# Reshaping a nanobody against Ambispora 5388_t:CDS:1

The target is 5388_t:CDS:1 from Ambispora, possibly a single domain of that protein.

Target sequence: MSFRLPYLLPIVTLIHSPTCATSIKALNILKSAKTASLDAFDIDIIDCTQQEVTKDQLVTIAEYLGNDFKQVLKKSSEDINSTVVQEKNTQNRSHEKIGEEFMPKTVDQFVNLVKGNPWSLRPPILVDWNKGHAMAVRQPEKINDFLIDLGYMRK

Starting nanobody (both chains are numbered sequentially): QVQLVESGGGSVQAGGSLRLSCAASGSTSSIDAMGWFRQAPGKEREGVAALFPDVDYTYYADSVKGRFTVSLDNAKNTVYLQMNSLKPEDTALYYCAATTELEDFILDPESYSYWGQGTQVTVSA

Backbone model:
Amino acid sequence: MSFRLPYLLPIVTLIHSPTCATSIKALNILKSAKTASLDAFDIDIIDCTQQEVTKDQLVTIAEYLGNDFKQVLKKSSEDINSTVVQEKNTQNRSHEKIGEEFMPKTVDQFVNLVKGNPWSLRPPILVDWNKGHAMAVRQPEKINDFLIDLGYMRK
Amino acid sequence: QVQLVESGGGSVQAGGSLRLSCAASGSTSSIDAMGWFRQAPGKEREGVAALFPDVDYTYYADSVKGRFTVSLDNAKNTVYLQMNSLKPEDTALYYCAATTELEDFILDPESYSYWGQGTQVTVSA
């Protein structure tokens, strides 16, 4: 056995909610992909119900997503007379949404909105901080394509 | 279109057990989540236990953890709720629910599109 310095595996970060169906499915798919890749990457989990995503992380995520950064906000298509559009079940804050006219148009507005309203961030979000890619996960099955594009899985 | 039919409700003494069944029919392959909800008189409907048919994941309300078990028989398109160590506080009308697109909390009744008619569970002190 040759002794080598520990090498750092690339890390894929999942901004995750343990009570969000899409996020739970995303985590399961990501874990399966790690196994299928023979542990080619490590998974970092940020539980956005317990931890705030930092300002620097939000800026970076928005820059990676480009024009798609609005996809990581809980958006409503309903009337715009309020910053917050709540569903009837107000005890579950996952139903709170951002009114259309308050949707940010710039990264600075996005960061300020999420820092002031942490509930407004829509998990799950996949991020590779090193290769500079992010994905607003809507269809968890597309995670494998993301990982293939990053070079962590074979086609 | 999904149809849900509950069965298995009844009366039982505190500490007893009941098993509820919910048979799903129709477009069942499109179901993303299934679960059990309950409503006591004068209270809002609340989530009890739910699962995703396509992954090995179950979720329970804190008030029933360790006492209730939700499970799925895919061959019969039937979800079960095994209720053990029943308490008078468990007395309610129990509903089976399903949805084809669950985006939010798995025990949020607002997220579910299809509902059964309910089956009564009564637990005597």
């Amino acid at each position: 056995m040759s002794f080598r310095l520990p090498y750092l595996l690339p890390i894929v970060t999942l901004i995750h909610s343990p009570t969000c169906a899409t996020s739970i499915k995303a985590l399961n798919i990501l874990k399966s992909a790690k196994t299928a890749s023979l542990d080619a990457f490590d998974i970092d989990i940020i539980d956005c119900t317990q931890q705030e995503v930092t300002k620097d992380q939000l800026v970076t995520i928005a820059e990676y997503l480009g024009n798609d950064f609005k996809q990581v906000l809980k958006k409503s298509s309903e009337d715009i007379n309020s910053t917050v559009v709540q569903e009837k079940n107000t005890q579950n804050r996952s139903h709170e949404k951002i009114g259309e006219e308050f949707m940010p148009k710039t990264v600075d507005q996005f960061v300020n909105l999420v820092k002031g309203n942490p509930w407004s961030l829509r998990p799950p979000i996949l991020v590779d901080w090193n290769k500079g890619h992010a994905m607003a996960v809507r269809q968890p099955e597309k995670i494998n394509d993301f990982l293939i594009d990053l070079g962590y899985m074979r086609k | 279109q999904v149809q849900l039919v509950e069965s298995g409700g009844g009366s039982v003494q505190a500490g007893g057990s009941l098993r509820l069944s919910c048979a799903a029919s129709g477009s069942t392959s499109s179901i993303d989540a299934m679960g059990w909800f309950r409503q006591a008189p004068g209270k809002e409907r609340e989530g009890v236990a739910a699962l995703f048919p396509d992954v090995d994941y179950t979720y329970y309300a804190d008030s029933v953890k360790g006492r209730f078990t939700v499970s799925l028989d895919n061959a019969k398109n039937t979800v079960y709720l095994q209720m053990n160590s029943l308490k008078p506080e468990d007395t309610a009308l129990y509903y089976c629910a399903a949805t084809t697109e669950l985006e939010d909390f798995i025990l949020d009744p607002e997220s579910y599109s299809y509902w059964g008619q309910g089956t009564q569970v009564t637990v005597s002190a």

Every structure and every verdict on binding here comes from computation, not from measurement.

## Variant 1: Y57S

The starting design, our first template, has no reliable docked pose, so Tyr57 in its CDR2 has no known partner. What happens when this aromatic residue shrinks to serine?

Prediction: The variant ranks lower, and the template stays. Serine keeps a hydroxyl but gives up the ring and its reach. The pose is still uncertain, so no contact explains the drop.

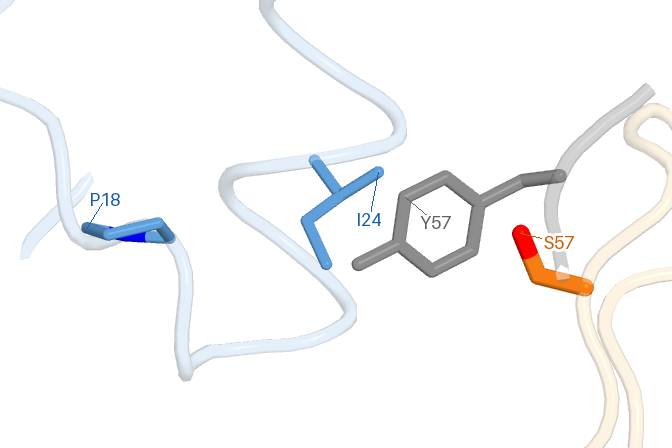
Y57S near target Pro18 and Ile24, with the old side chain in gray, the new one in orange and target residues in blue. Dashes in these pictures mark polar contacts in a single prediction; the text follows the consensus of the predictions, so the two can differ.

## Variant 2: F105P

Phe105, in the binder's CDR3, likewise has no contacts that can be assigned. How does proline fare in its place?

Prediction: The swap is expected to hurt and is dropped. Proline restricts the backbone and removes an amide hydrogen, which may not suit this loop, but without a settled pose that is a guess.

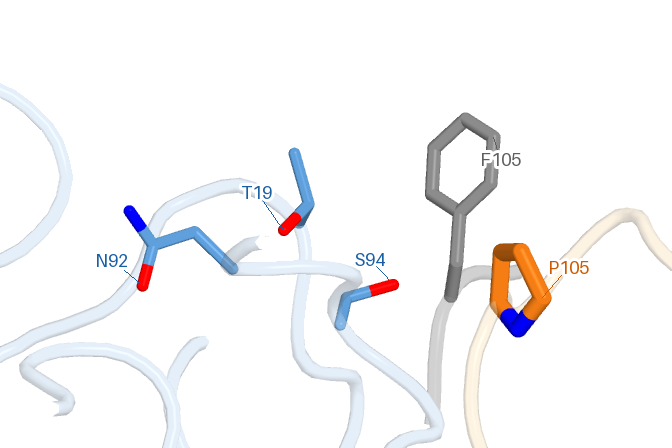
F105P with target Thr19, Asn92 and Ser94.

## Variant 3: S111R

Ser111 lies further along CDR3, also with no established partner. What does a long, positively charged arginine do here?

Prediction: It ranks worse, so serine remains. The model still cannot place the nanobody with confidence, leaving the cause unknown.

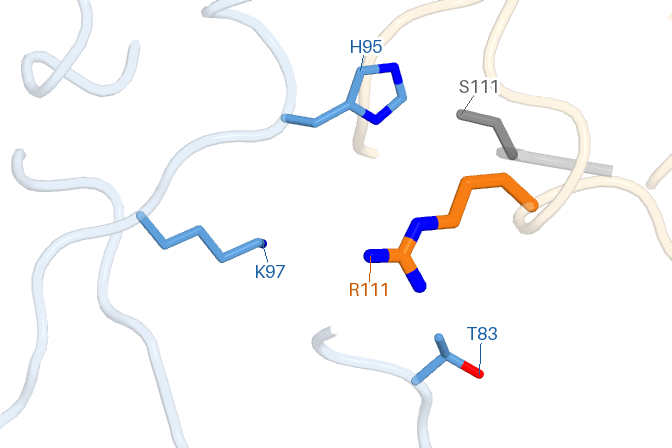
S111R with target Thr83, His95 and Lys97.

## Variant 4: F52L

Binder Phe52 sits in CDR2, its contacts as uncertain as the rest. What follows from trading its flat ring for leucine's branched chain?

Prediction: This variant ranks far better and becomes the template. A well-defined pose appears, with Leu52 nestled against Ala21 and Ile24 in a target helix. Both residues are hydrophobic, so the likely gain is in shape: the smaller leucine seems to fit a nonpolar patch that the rigid ring could not settle into.

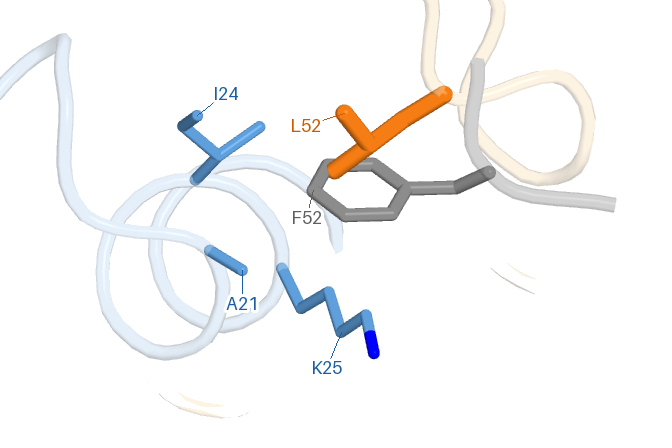
F52L with target Ala21, Ile24 and Lys25.

## Variant 5: D32H

In the F52L template, Asp32 of CDR1 forms a salt bridge with target Lys25. What is the effect of histidine here?

Prediction: D32H is predicted to weaken binding and is not kept. His32 only grazes Lys25. A mostly neutral imidazole probably cannot replace the attraction between a carboxylate and the positively charged lysine.

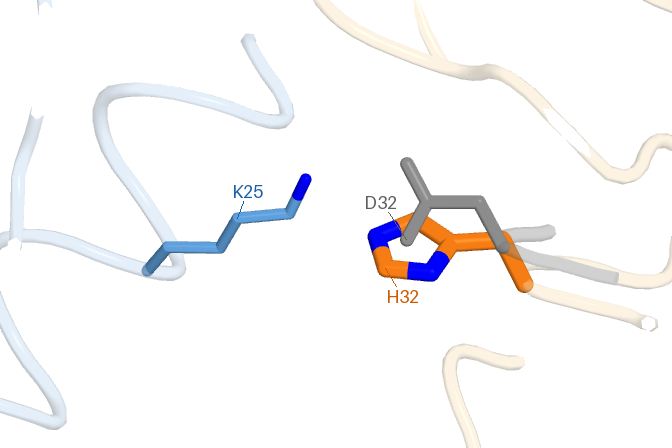
D32H beside target Lys25.

## Variant 6: L52G

Binder Leu52 rests against target Ala21 and Ile24. How does the design respond to glycine, which has no side chain?

Prediction: It ranks far lower and loses its defined pose, so leucine stays. Glycine presumably leaves the hydrophobic patch uncovered and loosens CDR2. Taken with the phenylalanine result, this suggests that the position needs a nonpolar group of intermediate size.

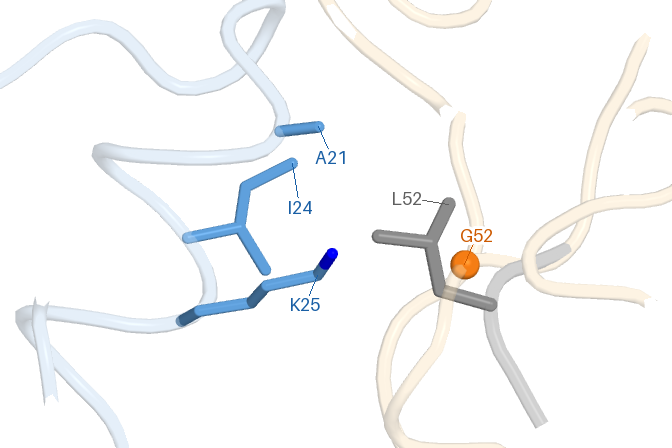
L52G, laid onto the template's pose, with target Ala21, Ile24 and Lys25.

## Variant 7: F105R

With the nanobody docked, its Phe105 lies against Ser94 and His95 in a target loop. What if it becomes arginine?

Prediction: The ranking is essentially unchanged, and the template keeps phenylalanine. Arg105 makes only a faint contact with target Thr19. The ring's contacts therefore seem to be worth little, and the positive charge brings no evident gain.

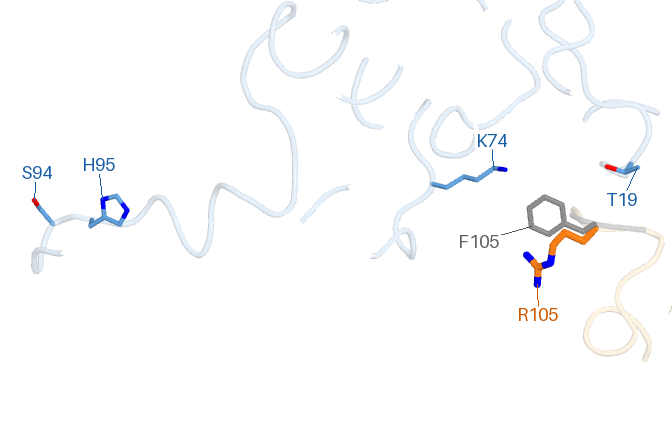
F105R with target Thr19, Lys74, Ser94 and His95.

## Variant 8: Y59W

Tyr59 of CDR2 leans on Pro18 and Thr19, in the target loop just before the helix. How does the larger tryptophan compare?

Prediction: The swap is expected to reduce affinity sharply and is discarded. No dependable pose remains. Aromatic rings often pair well with proline, but the double ring of tryptophan may be too bulky or the wrong shape for this spot.

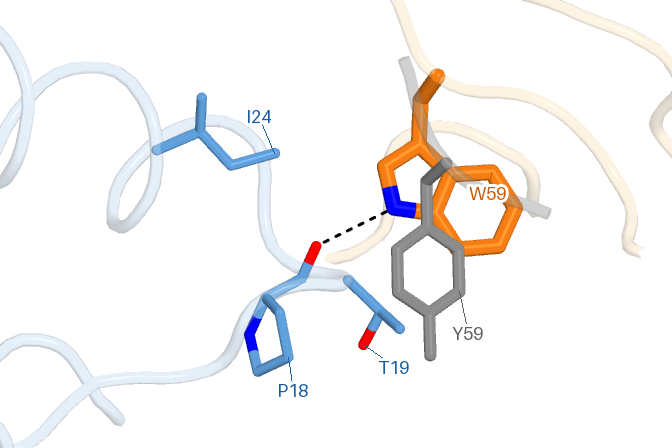
Y59W with target Pro18, Thr19 and Ile24.

## Variant 9: D104Y

Asp104 in CDR3 forms a hydrogen bond from its backbone to the backbone of target Ala21. What comes of giving it a tyrosine side chain?

Prediction: The variant ranks much worse, and aspartate is retained. Tyr104 keeps the backbone bond and also meets target Arg122, through both packing and a hydrogen bond. Elsewhere, however, binder Tyr59 loses target Pro18, binder Phe105 loses Ser94, and binder Ile106 no longer packs against Thr19. Accommodating the ring probably disturbs these neighbors, costing more than the new contacts return.

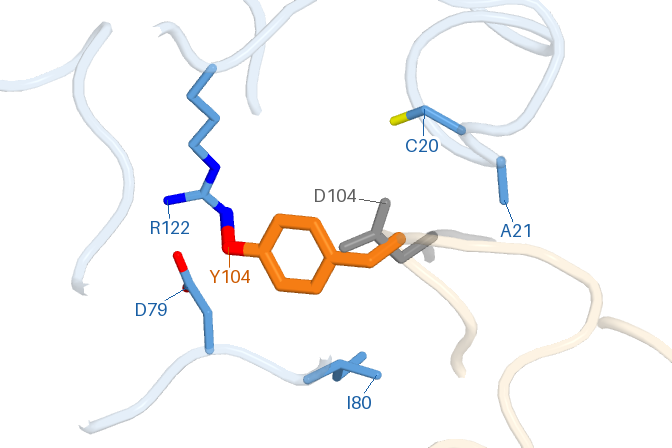
D104Y with target Cys20, Ala21 and Arg122.

## Variant 10: L102I

Leu102 of CDR3 touches target Ala21, and its backbone hydrogen-bonds to Lys25. Does its isomer, isoleucine, make a difference?

Prediction: L102I ranks higher and joins F52L in the template. Ile102 makes the same contacts, so they do not explain the gain. Branching closer to the backbone might steady the loop or improve the fit against Ala21.

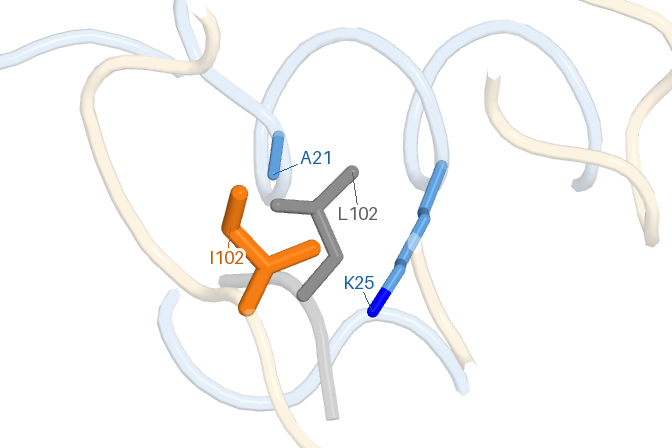
L102I beside target Ala21 and Lys25.

## Variant 11: E110D

Glu110 in CDR3 has no persistent contact with the target. What does shortening it to aspartate do?

Prediction: The ranking holds about level, and the swap is not adopted. Asp110 finds no steady partner either. Keeping the same charge at a position outside the interface would be expected to matter little.

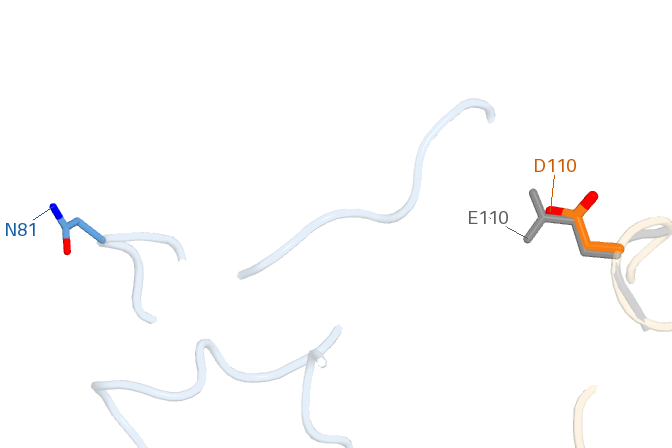
E110D with target Asn81.

## Variant 12: Y57F

Binder Tyr57 now lies against target Ile24 and hydrogen-bonds to the backbone of Pro18. How does phenylalanine, the same ring without the hydroxyl, perform?

Prediction: It is predicted to weaken binding, so tyrosine stays. Phe57 still contacts Ile24 but cannot make the hydrogen bond. Binder Tyr59 also slips off Pro18, and binder Ile106 loses its packing with Thr19 and Ala21. A new salt bridge from binder Glu103 to target Arg122 does not compensate. The hydroxyl appears to hold the surrounding interface in register, and the earlier serine result hints that it needs the ring to position it.

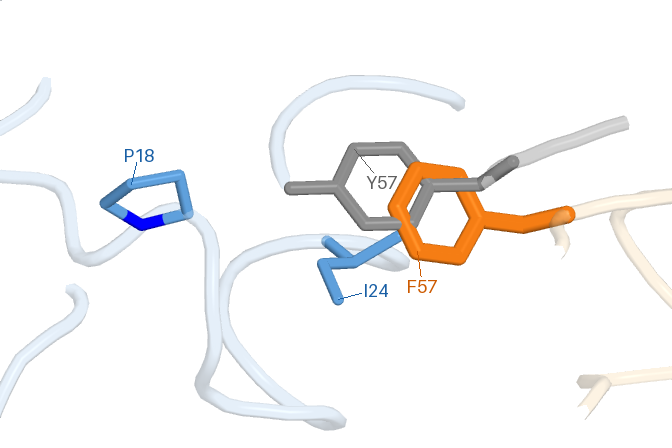
Y57F beside target Pro18 and Ile24.

## Variant 13: Y59K

The template's Tyr59 covers target Pro18 and Thr19. What happens with a flexible, charged lysine there?

Prediction: The ranking falls steeply, the pose becomes uncertain, and the swap is rejected. Lysine offers no flat face for the proline to rest on. Since tryptophan also ranks far lower, the site probably depends on tyrosine's particular size and shape, beyond aromatic character alone.

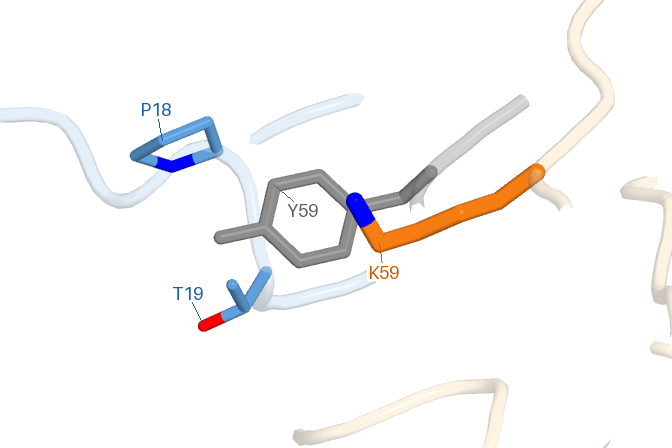
Y59K with target Pro18 and Thr19.

## Variant 14: I106A

Ile106 in CDR3 contacts target Thr19, Ala21 and Ile24, and shares a backbone-to-backbone hydrogen bond with Thr19. What results from trimming it to alanine?

Prediction: The variant ranks worse, leaving the template as it is. Ala106 only brushes Thr19, and the nanobody shifts. Binder Tyr57 loses its hydrogen bond to the Pro18 backbone, while binder Tyr59 picks one up there but stops packing against that proline. Isoleucine's bulk likely anchors CDR3 where the target loop meets the helix.

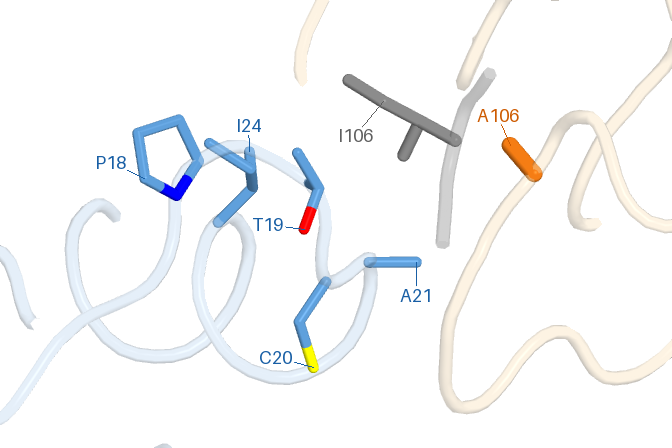
I106A with target Pro18, Thr19, Ala21 and Ile24.

## Variant 15: F105L

In the current template, which carries Ile102, binder Phe105 makes only slight contact with target Thr19. How does leucine do at this position?

Prediction: No real change is expected, and the swap is not carried forward. Leu105 skims Thr19 just as the ring does. Neither hydrophobic side chain seems to find much to grip on this polar part of the target.

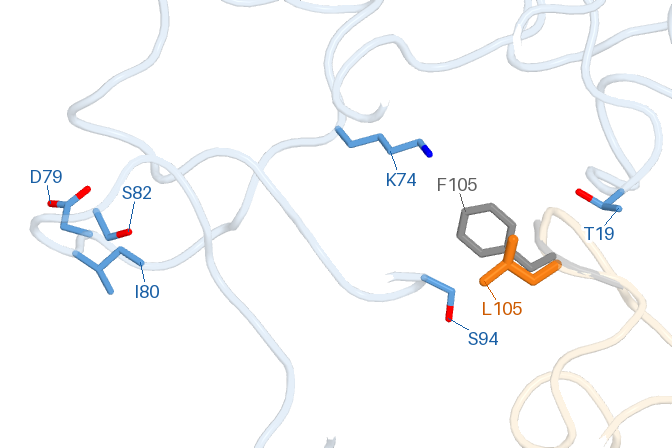
F105L with target Thr19, Ser82 and Ser94.

## Variant 16: F105Q

The template's Phe105 still just skims target Thr19. What does the neutral, polar glutamine do in its place?

Prediction: F105Q is expected to enhance affinity and enters the template. Gln105 hydrogen-bonds to Thr19 and sits against both Thr19 and Ser94 of the target. Its amide probably suits these hydroxyl-bearing residues better than phenylalanine or leucine does. Polarity alone seems insufficient, because the longer, charged arginine brought no gain in an earlier template.

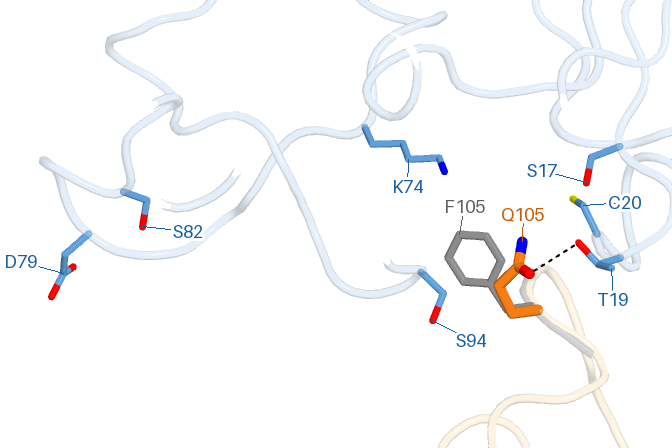
F105Q with target Ser17, Thr19, Cys20 and Ser94.

## What does this target want from a binder?

The best design overall is F52L + L102I + F105Q. It ranks far better than the start and has a confidently modelled interface.

Final sequence: QVQLVESGGGSVQAGGSLRLSCAASGSTSSIDAMGWFRQAPGKEREGVAALLPDVDYTYYADSVKGRFTVSLDNAKNTVYLQMNSLKPEDTALYYCAATTEIEDQILDPESYSYWGQGTQVTVSA

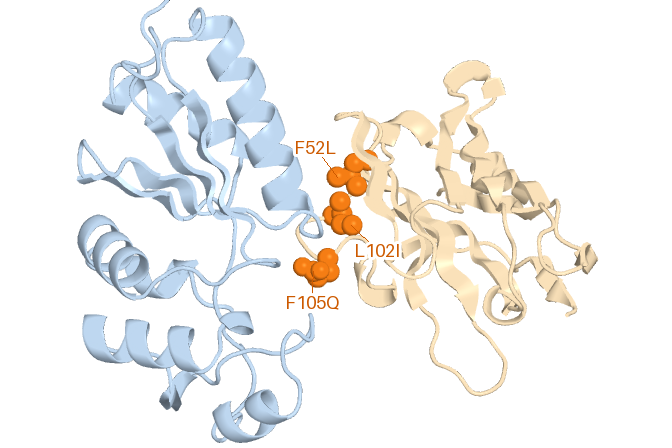
The final complex, with the target in pale blue, the binder in pale orange and the side chains that differ from the start as orange spheres.

The predictions favor close-fitting aliphatic side chains on the target's hydrophobic patch at Ala21 and Ile24: leucine at binder position 52 and isoleucine at 102 and 106. Against the adjoining Pro18 and Thr19 loop, they favor tyrosine at both 57 and 59, with the hydroxyl of Tyr57 reaching the target backbone. Around that core, they favor a negative charge at 32 to pair with target Lys25 and a neutral amide at 105 to hydrogen-bond with Thr19.

CDR3 also holds on through its backbone, with binder residues 102, 103, 104 and 106 bonding to target Lys25, Thr22, Ala21 and Thr19, respectively. Binder Val55 touches target Asn28 and binder Asp108 hydrogen-bonds to His95, though neither position was varied.

The predictions argue against hollowing out positions 52 or 106, putting a bulky ring at 52 or 104, replacing either tyrosine, or removing the charge at 32. They also give little reason to reach for target Arg122: both variants that gain a contact there lose packing around Pro18 and Thr19, and both rank lower.